Interviewer: The target is a type II toxin-antitoxin system HicB family antitoxin from Streptomyces, possibly just one domain of it.

Target sequence: MADQRVTFHIHYTPDEGGYNALEPVTGTTSWGRDLAEAKAMITEALELYFAEVSREDAEAIAARQADAWSGDVDVTVQAA

Starting minibinder: SNIRRVKIMVFVEGKSLEEALEDLERKVREAAEELGVDEEEFEKLLRRLLRRAEFAFAAQGKYRSTLSDFVEVED

The predicted pose of the binder on its target:
């Protein structure tokens, strides 16, 4: 029926002269030579993910994302 | 120049880490063969995707993911 819009938080890290993009809820990942390309690629990858998973899984993920938010924490990391 | 960048994007899934990584390799090899990617470029691509898949699986605690990257192909 009507398409559903779902918002995801993407984690970008520098890698191999460009950027990895990771969406941690689905584990979807992509790469681009700059942030714009990485964003376009992770968007397309997420669309494929939802085309491949069951309707039940897609609806469950969408419901969780409707209430999700993100934040930051500081962690002290001990030297080995 | 007869070299171009082409996109490879695969959905992978397994009941275990080993099965999911085997699914990844199989699908990437199939895509690489269809695109005419030589063995050296295929091995570079597969190494990058395996590293990212292991990270992605750890992040979600599940053995499924969609992964994408680019590879160079000669016309």

Designer: All structures and binding effects here are computed rather than measured, and could be mistaken.

Interviewer: The first mutant is A56→D, in the binder's second helix. The starting design has no reliable placement on the target, so A56 has no known partners. Does this strengthen or weaken the predicted complex?

Designer: It does neither. The mutant also lacks a reliable placement, and the starting design remains the baseline.

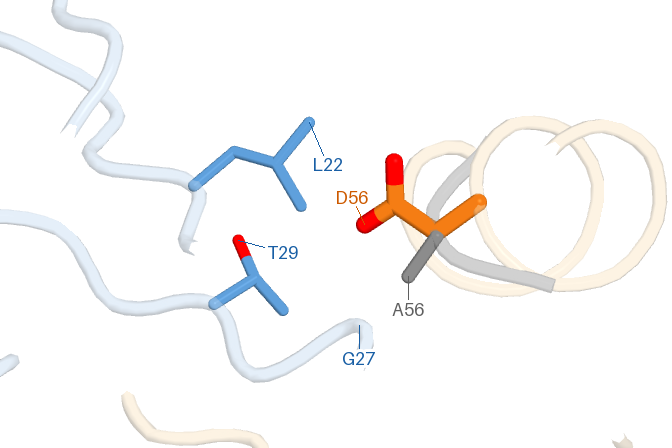
A56→D near target L22, G27 and T29, with the old side chain gray, the new one orange and target residues blue. Dashes in these pictures mark polar contacts in a single prediction; some don't hold up in repeat predictions, and the text doesn't count them.

Interviewer: R52→E/Q60→P changes the same helix, again with no known contacts. Does it bind less well than the baseline?

Designer: Yes, less well in the prediction, and it still finds no definite position. Proline can disrupt a helix, but there are no contacts to explain the result.

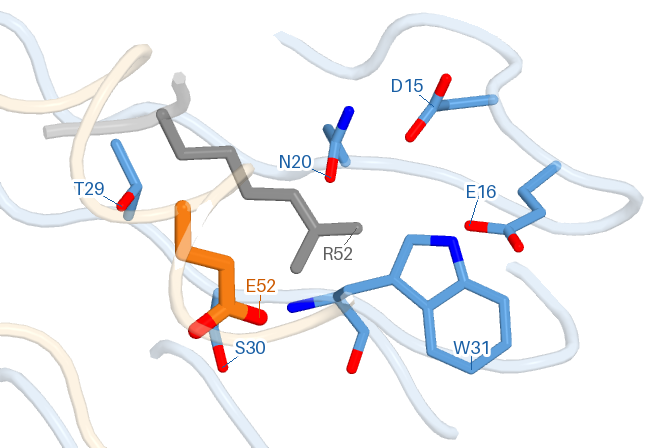
R52→E with target D15, E16, N20, T29, S30 and W31.

Interviewer: T66→V is in the binder's second strand, where the threonine has no established partners either. How does it stack up?

Designer: It is predicted to come out ahead, and becomes the baseline. The binder now docks convincingly, with V66 making a backbone hydrogen bond to target T29 and resting against target A45, L48 and Y49. Valine trades threonine's hydroxyl for a methyl, which probably suits that nonpolar patch while keeping a strand-friendly branched shape.

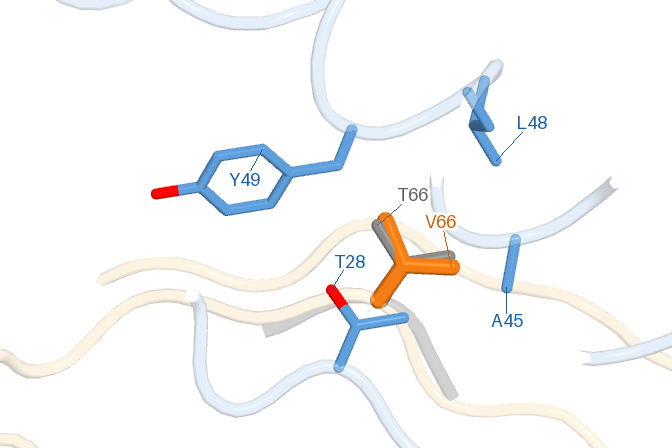
T66→V with target T28, A45, L48 and Y49.

Interviewer: M9→A/F11→N alters the first strand. M9 lies against target E44, A45 and L48, and F11 against target Y49, E52 and V53. Is binding up, down or flat?

Designer: Far down, by prediction, and the docking becomes uncertain again. Shrinking one side chain and making the other polar likely removes nonpolar cover from the target's helix, though I can't divide the blame.

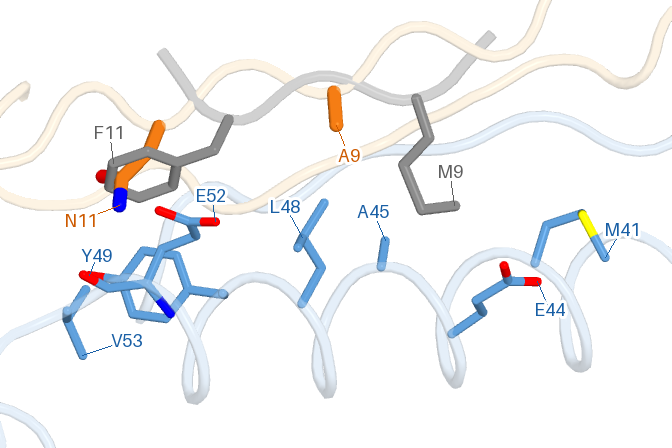
M9→A/F11→N laid onto the earlier pose, with target M41, E44, A45, L48, Y49, E52 and V53.

Interviewer: In the second strand, S68 has a backbone hydrogen bond with target T29, and F70 touches target W31, E37 and M41. Does S68→G/F70→P strengthen or weaken the complex?

Designer: It strengthens the modelled complex, so both replacements carry forward. G68 and P70 keep those same contacts. Elsewhere, binder M9 reaches target M41 and binder R48 pairs with target E16, while binder R52 trades target D15, N20 and W31 for T29. Smaller residues may let the strand settle closer, but neither replacement can take the credit alone.

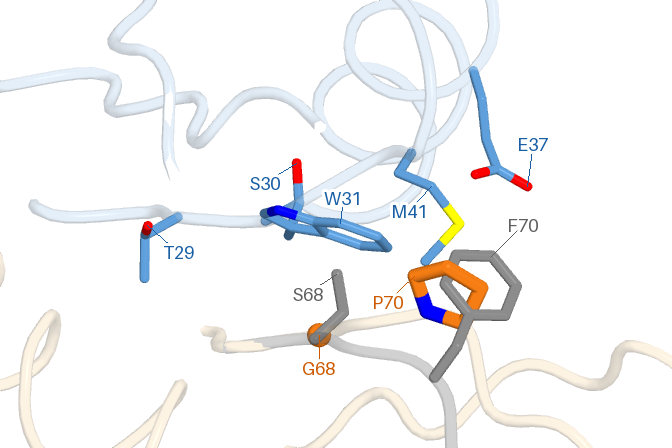
S68→G/F70→P with target T29, S30, W31, E37 and M41.

Interviewer: Next is V28→A/A59→V/S65→F. The first two are helix positions with no persistent target contact, while S65, in the second strand, hydrogen-bonds to the backbone of target G27. Does it bind less well?

Designer: Yes, much less well, as computed. F65 leans on G27 without the hydrogen bond, binder Q60 loses target T26, and the other two still make no lasting contact. I suspect the lost serine bond, although V28→A could also loosen the binder's own fold.

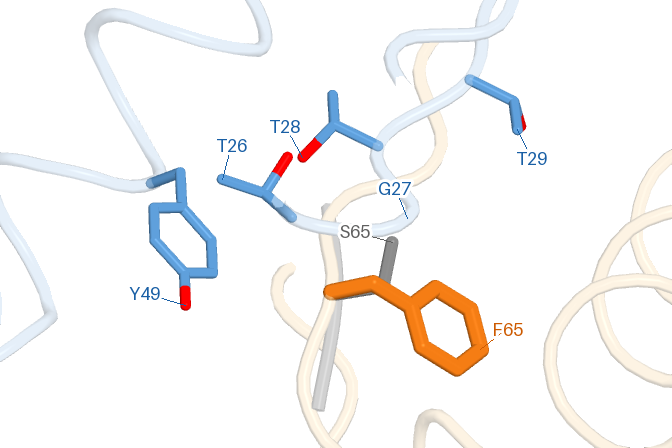
S65→F with target T26, G27, T28, T29 and Y49.

Interviewer: What about R51→L/A56→G/V66→I? Binder R51 forms salt bridges with target D15 and E16, A56 touches target G27, and V66 sits on the nonpolar patch. Where does it stand against the baseline?

Designer: Far behind in the prediction, with no dependable docking. Leucine cannot form salt bridges, glycine tends to destabilize helices, and isoleucine may crowd the patch. Any of these could be responsible.

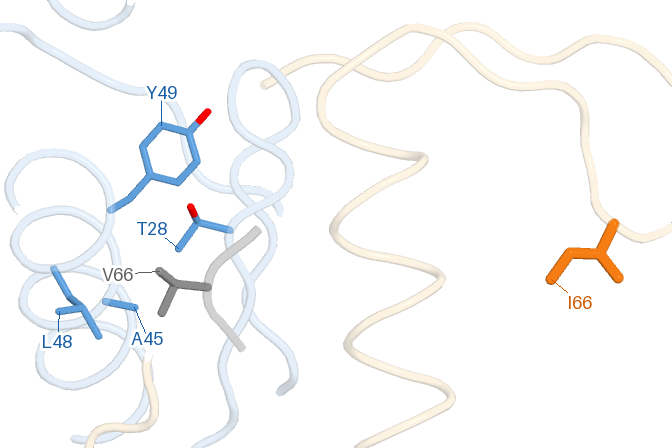
V66→I laid onto the earlier pose, with target T28, A45, L48 and Y49.

Interviewer: S65→M alone replaces the serine that bonds to the backbone of target G27. Up, down or flat?

Designer: Predicted binding is sharply down. Methionine touches G27 but cannot supply the hydrogen bond, and binder Q60 again slips off target T26. Since this replacement comes alone, it suggests that the site wants a small polar side chain.

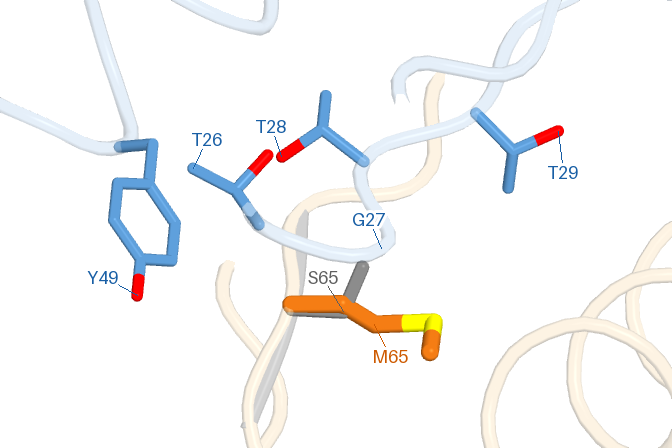
S65→M with target T26, G27, T28, T29 and Y49.

Interviewer: Now A59→V/Q60→S/L67→V. In the second helix, A59 has no regular partner, while Q60 touches target T26 and G27 and bonds to the T26 backbone. L67, in the second strand, touches target T29. Is the complex stronger or weaker?

Designer: Much stronger in the model, and this becomes the baseline. V59 now meets target L22 and P24, and binder F55 also reaches L22. S60 only grazes the target loop, and V67 keeps T29. V59 made no lasting contact earlier, when Q60 was present, so the shorter serine may let the helix approach. That is an inference, since the three changed together.

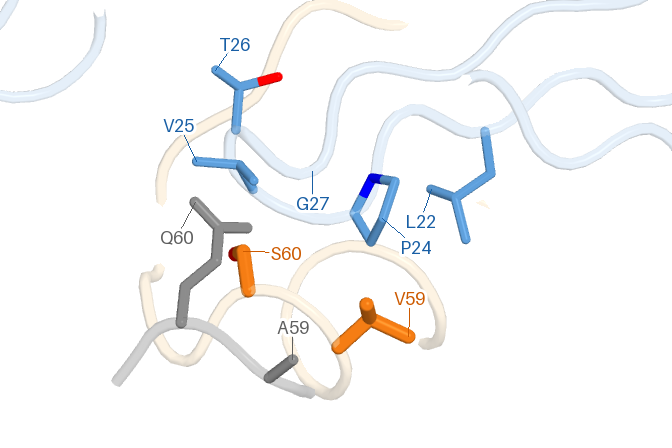
A59→V/Q60→S with target L22, P24, V25, T26 and G27.

Interviewer: Take F11→Y/R48→M/S65→E. Binder F11 covers target Y49, E52 and V53, R48 in the second helix touches target E16, and S65 bonds to target G27. Does this bind less well?

Designer: Yes, it is expected to bind far less well, and the binder shifts position. Y11 loses its hold, E65 touches target T29 instead of bonding to G27, and binder K7 loses its salt bridge to target E44. M48 touches target E16 and W31. Losing S65 may be enough to explain it, so tyrosine's own effect is unclear.

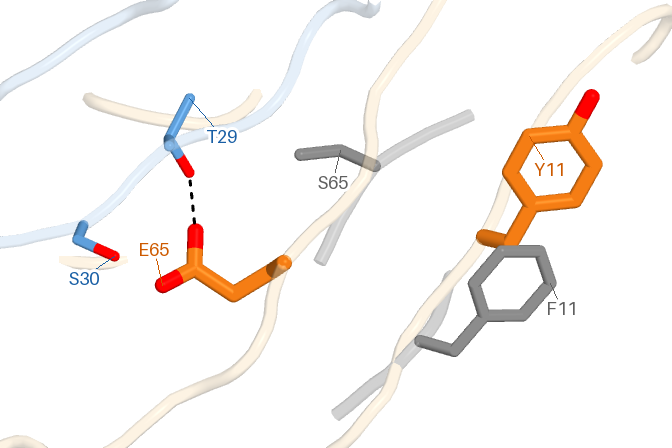
F11→Y/S65→E with the old binder laid onto the new pose, showing target T29 and S30.

Interviewer: G68→M adds a side chain where the binder has only a backbone bond to target T29. How does it compare?

Designer: It falls behind in predicted binding, despite new contacts. M68 adds a backbone bond to target W31 and touches target M41, E44 and A45. But binder M9 loses M41 and A45 while gaining L48, and binder P70 loses target E37. The methionine probably competes for space its neighbours already use.

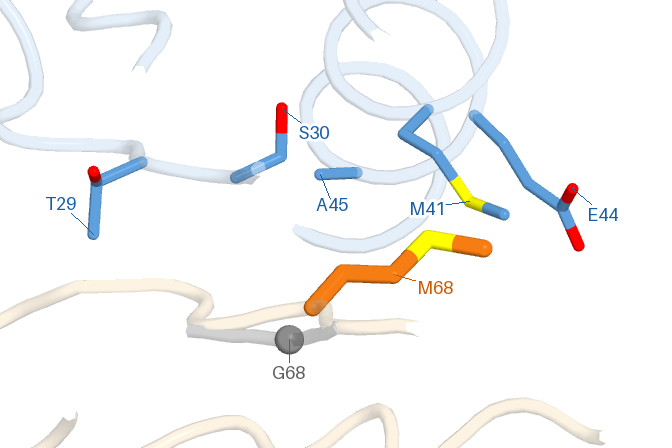
G68→M with target T29, S30, M41, E44 and A45.

Interviewer: In R5→Y/D69→I, the first-strand arginine pairs with target E37 but also lies against the like-charged target R33. D69, in the second strand, just brushes target W31 and M41. Up, down or flat?

Designer: Flat, as predicted, so the baseline stays. Y5 keeps the R33 contact, shedding both the salt bridge and the repulsion, and I69 rests on W31. The gains and losses may simply cancel.

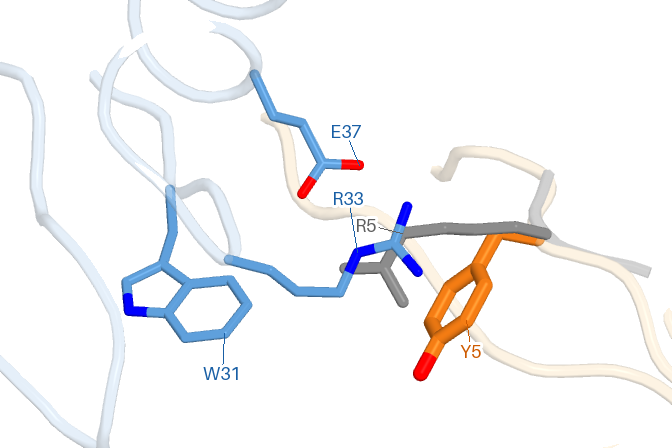
R5→Y with target W31, R33 and E37.

Interviewer: R51→F/R64→Y/S65→M replaces the binder's links to target D15, E16 and G27. It also replaces R64, in the second strand, which bonds to target Y49, touches V53 and pairs with D57. Does it strengthen or weaken the complex?

Designer: It greatly weakens the computed complex. F51 finds no stable partner, Y64 keeps only a contact with Y49, and M65 touches G27 and T29 without the hydrogen bond. The lost salt bridges plausibly matter, but S65→M was very costly by itself.

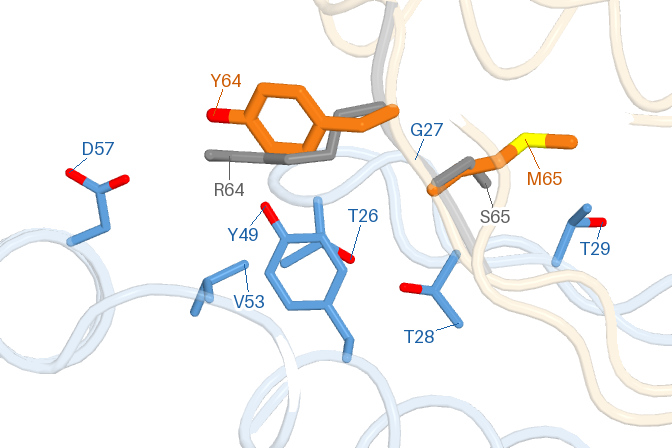
R64→Y/S65→M with target T26, G27, T28, T29, Y49, V53 and D57.

Interviewer: P70→F restores the original residue where proline touches target W31, E37 and M41. Does it bind less well than the baseline?

Designer: No, it is predicted to bind better, and it carries forward. F70 meets the same residues, while binder M9 gains target L48 and binder R52 gains target D15 and N20. An aromatic ring probably covers W31 and M41 more fully. This hints that glycine drove the earlier S68→G/F70→P gain, though the surroundings have since changed.

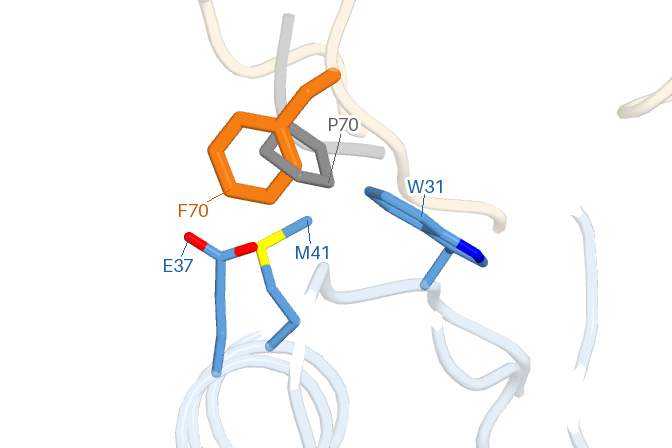
P70→F with target W31, E37 and M41.

Interviewer: R51→F/R52→N/A56→Y lies wholly in the second helix. R51 pairs with target D15 and E16, R52 pairs with D15 and touches N20 and W31, and A56 sits against target G27 and T29. How does it stack up?

Designer: Far behind, according to the model. F51 and N52 lose the salt bridges. Y56 bonds to the backbone of target V25 and touches T26 and G27, but binder F55 and V59 both leave target L22. Likely the helix loses its charged anchors while the tyrosine props it away.

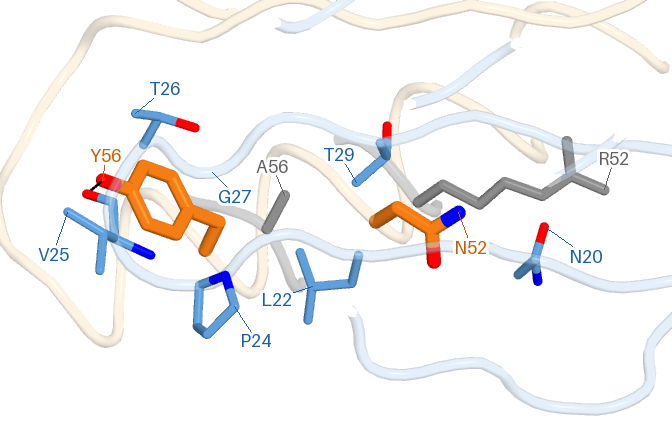
R52→N/A56→Y with target N20, L22, P24, V25, T26, G27 and T29.

Interviewer: S60→F puts a ring where serine only skims the target from P24 to G27. Up, down or flat?

Designer: Steeply down, in the prediction. F60 reaches target L22 and P24, but binder F55 loses L22 and binder A56 loses target G27 and T29. Bulk here seems to displace the helix, which fits the earlier gain when glutamine gave way to serine.

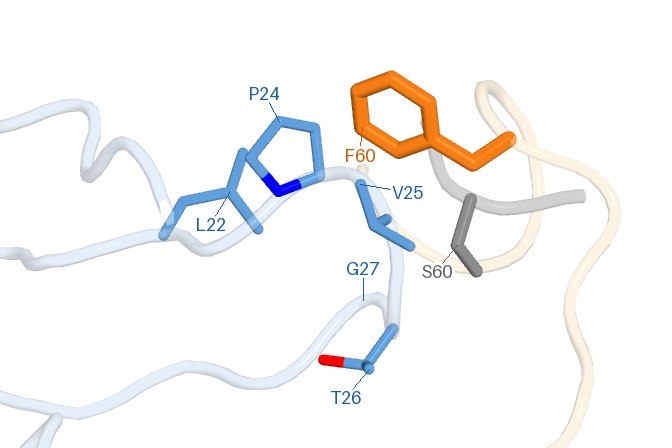
S60→F with target L22, P24, V25, T26 and G27.

Interviewer: Consider R5→A/R52→L/F55→R. Binder R5 pairs with target E37, R52 engages target D15, N20 and W31, and F55 rests on target L22. Stronger or weaker?

Designer: The predicted complex is much weaker. A5 and R55 make no sustained contact, and L52 only brushes target N20 and T29. Since R5 was replaceable in an earlier mutant, I lean toward blaming positions 52 and 55, though neither is tested alone.

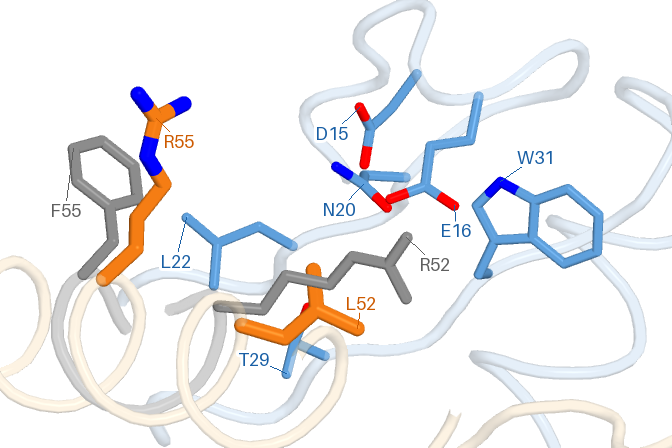
R52→L/F55→R with target D15, E16, N20, L22, T29 and W31.

Interviewer: Which design is best overall?

Designer: The baseline reached with P70→F. It differs from the start by A59→V/Q60→S/T66→V/L67→V/S68→G, docks with confidence and is predicted to bind far better.

Final sequence: SNIRRVKIMVFVEGKSLEEALEDLERKVREAAEELGVDEEEFEKLLRRLLRRAEFAFAVSGKYRSVVGDFVEVED

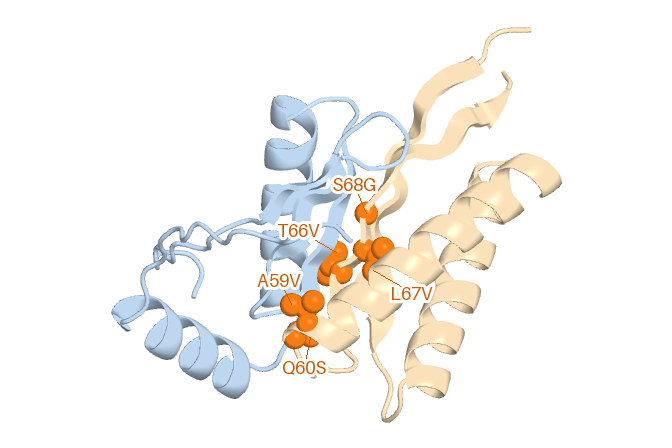
The final complex, with the target pale blue, the binder pale orange and side chains that differ from the start as orange spheres.

Interviewer: What does this target want from a binder?

Designer: The predictions favor a strand that pairs with the target's backbone at T29 and W31. Along it, they favor serine at binder position 65 to bond to target G27, valine at 66 against target A45, L48 and Y49, glycine at 68, and phenylalanine at 70 against target W31 and M41. Those preferences have the most direct support.

Grouped replacements also point to nonpolar M9 and F11 over the target's helix, and nonpolar F55 and V59 against target L22. They support arginines at binder positions 51 and 52 for the acidic target D15 and E16, and perhaps at 64 for target D57.

The predictions argue against stripping those charges, replacing S65, or adding bulk at 60, 68 and probably 56. A larger side chain can gain contacts of its own while costing its neighbours theirs.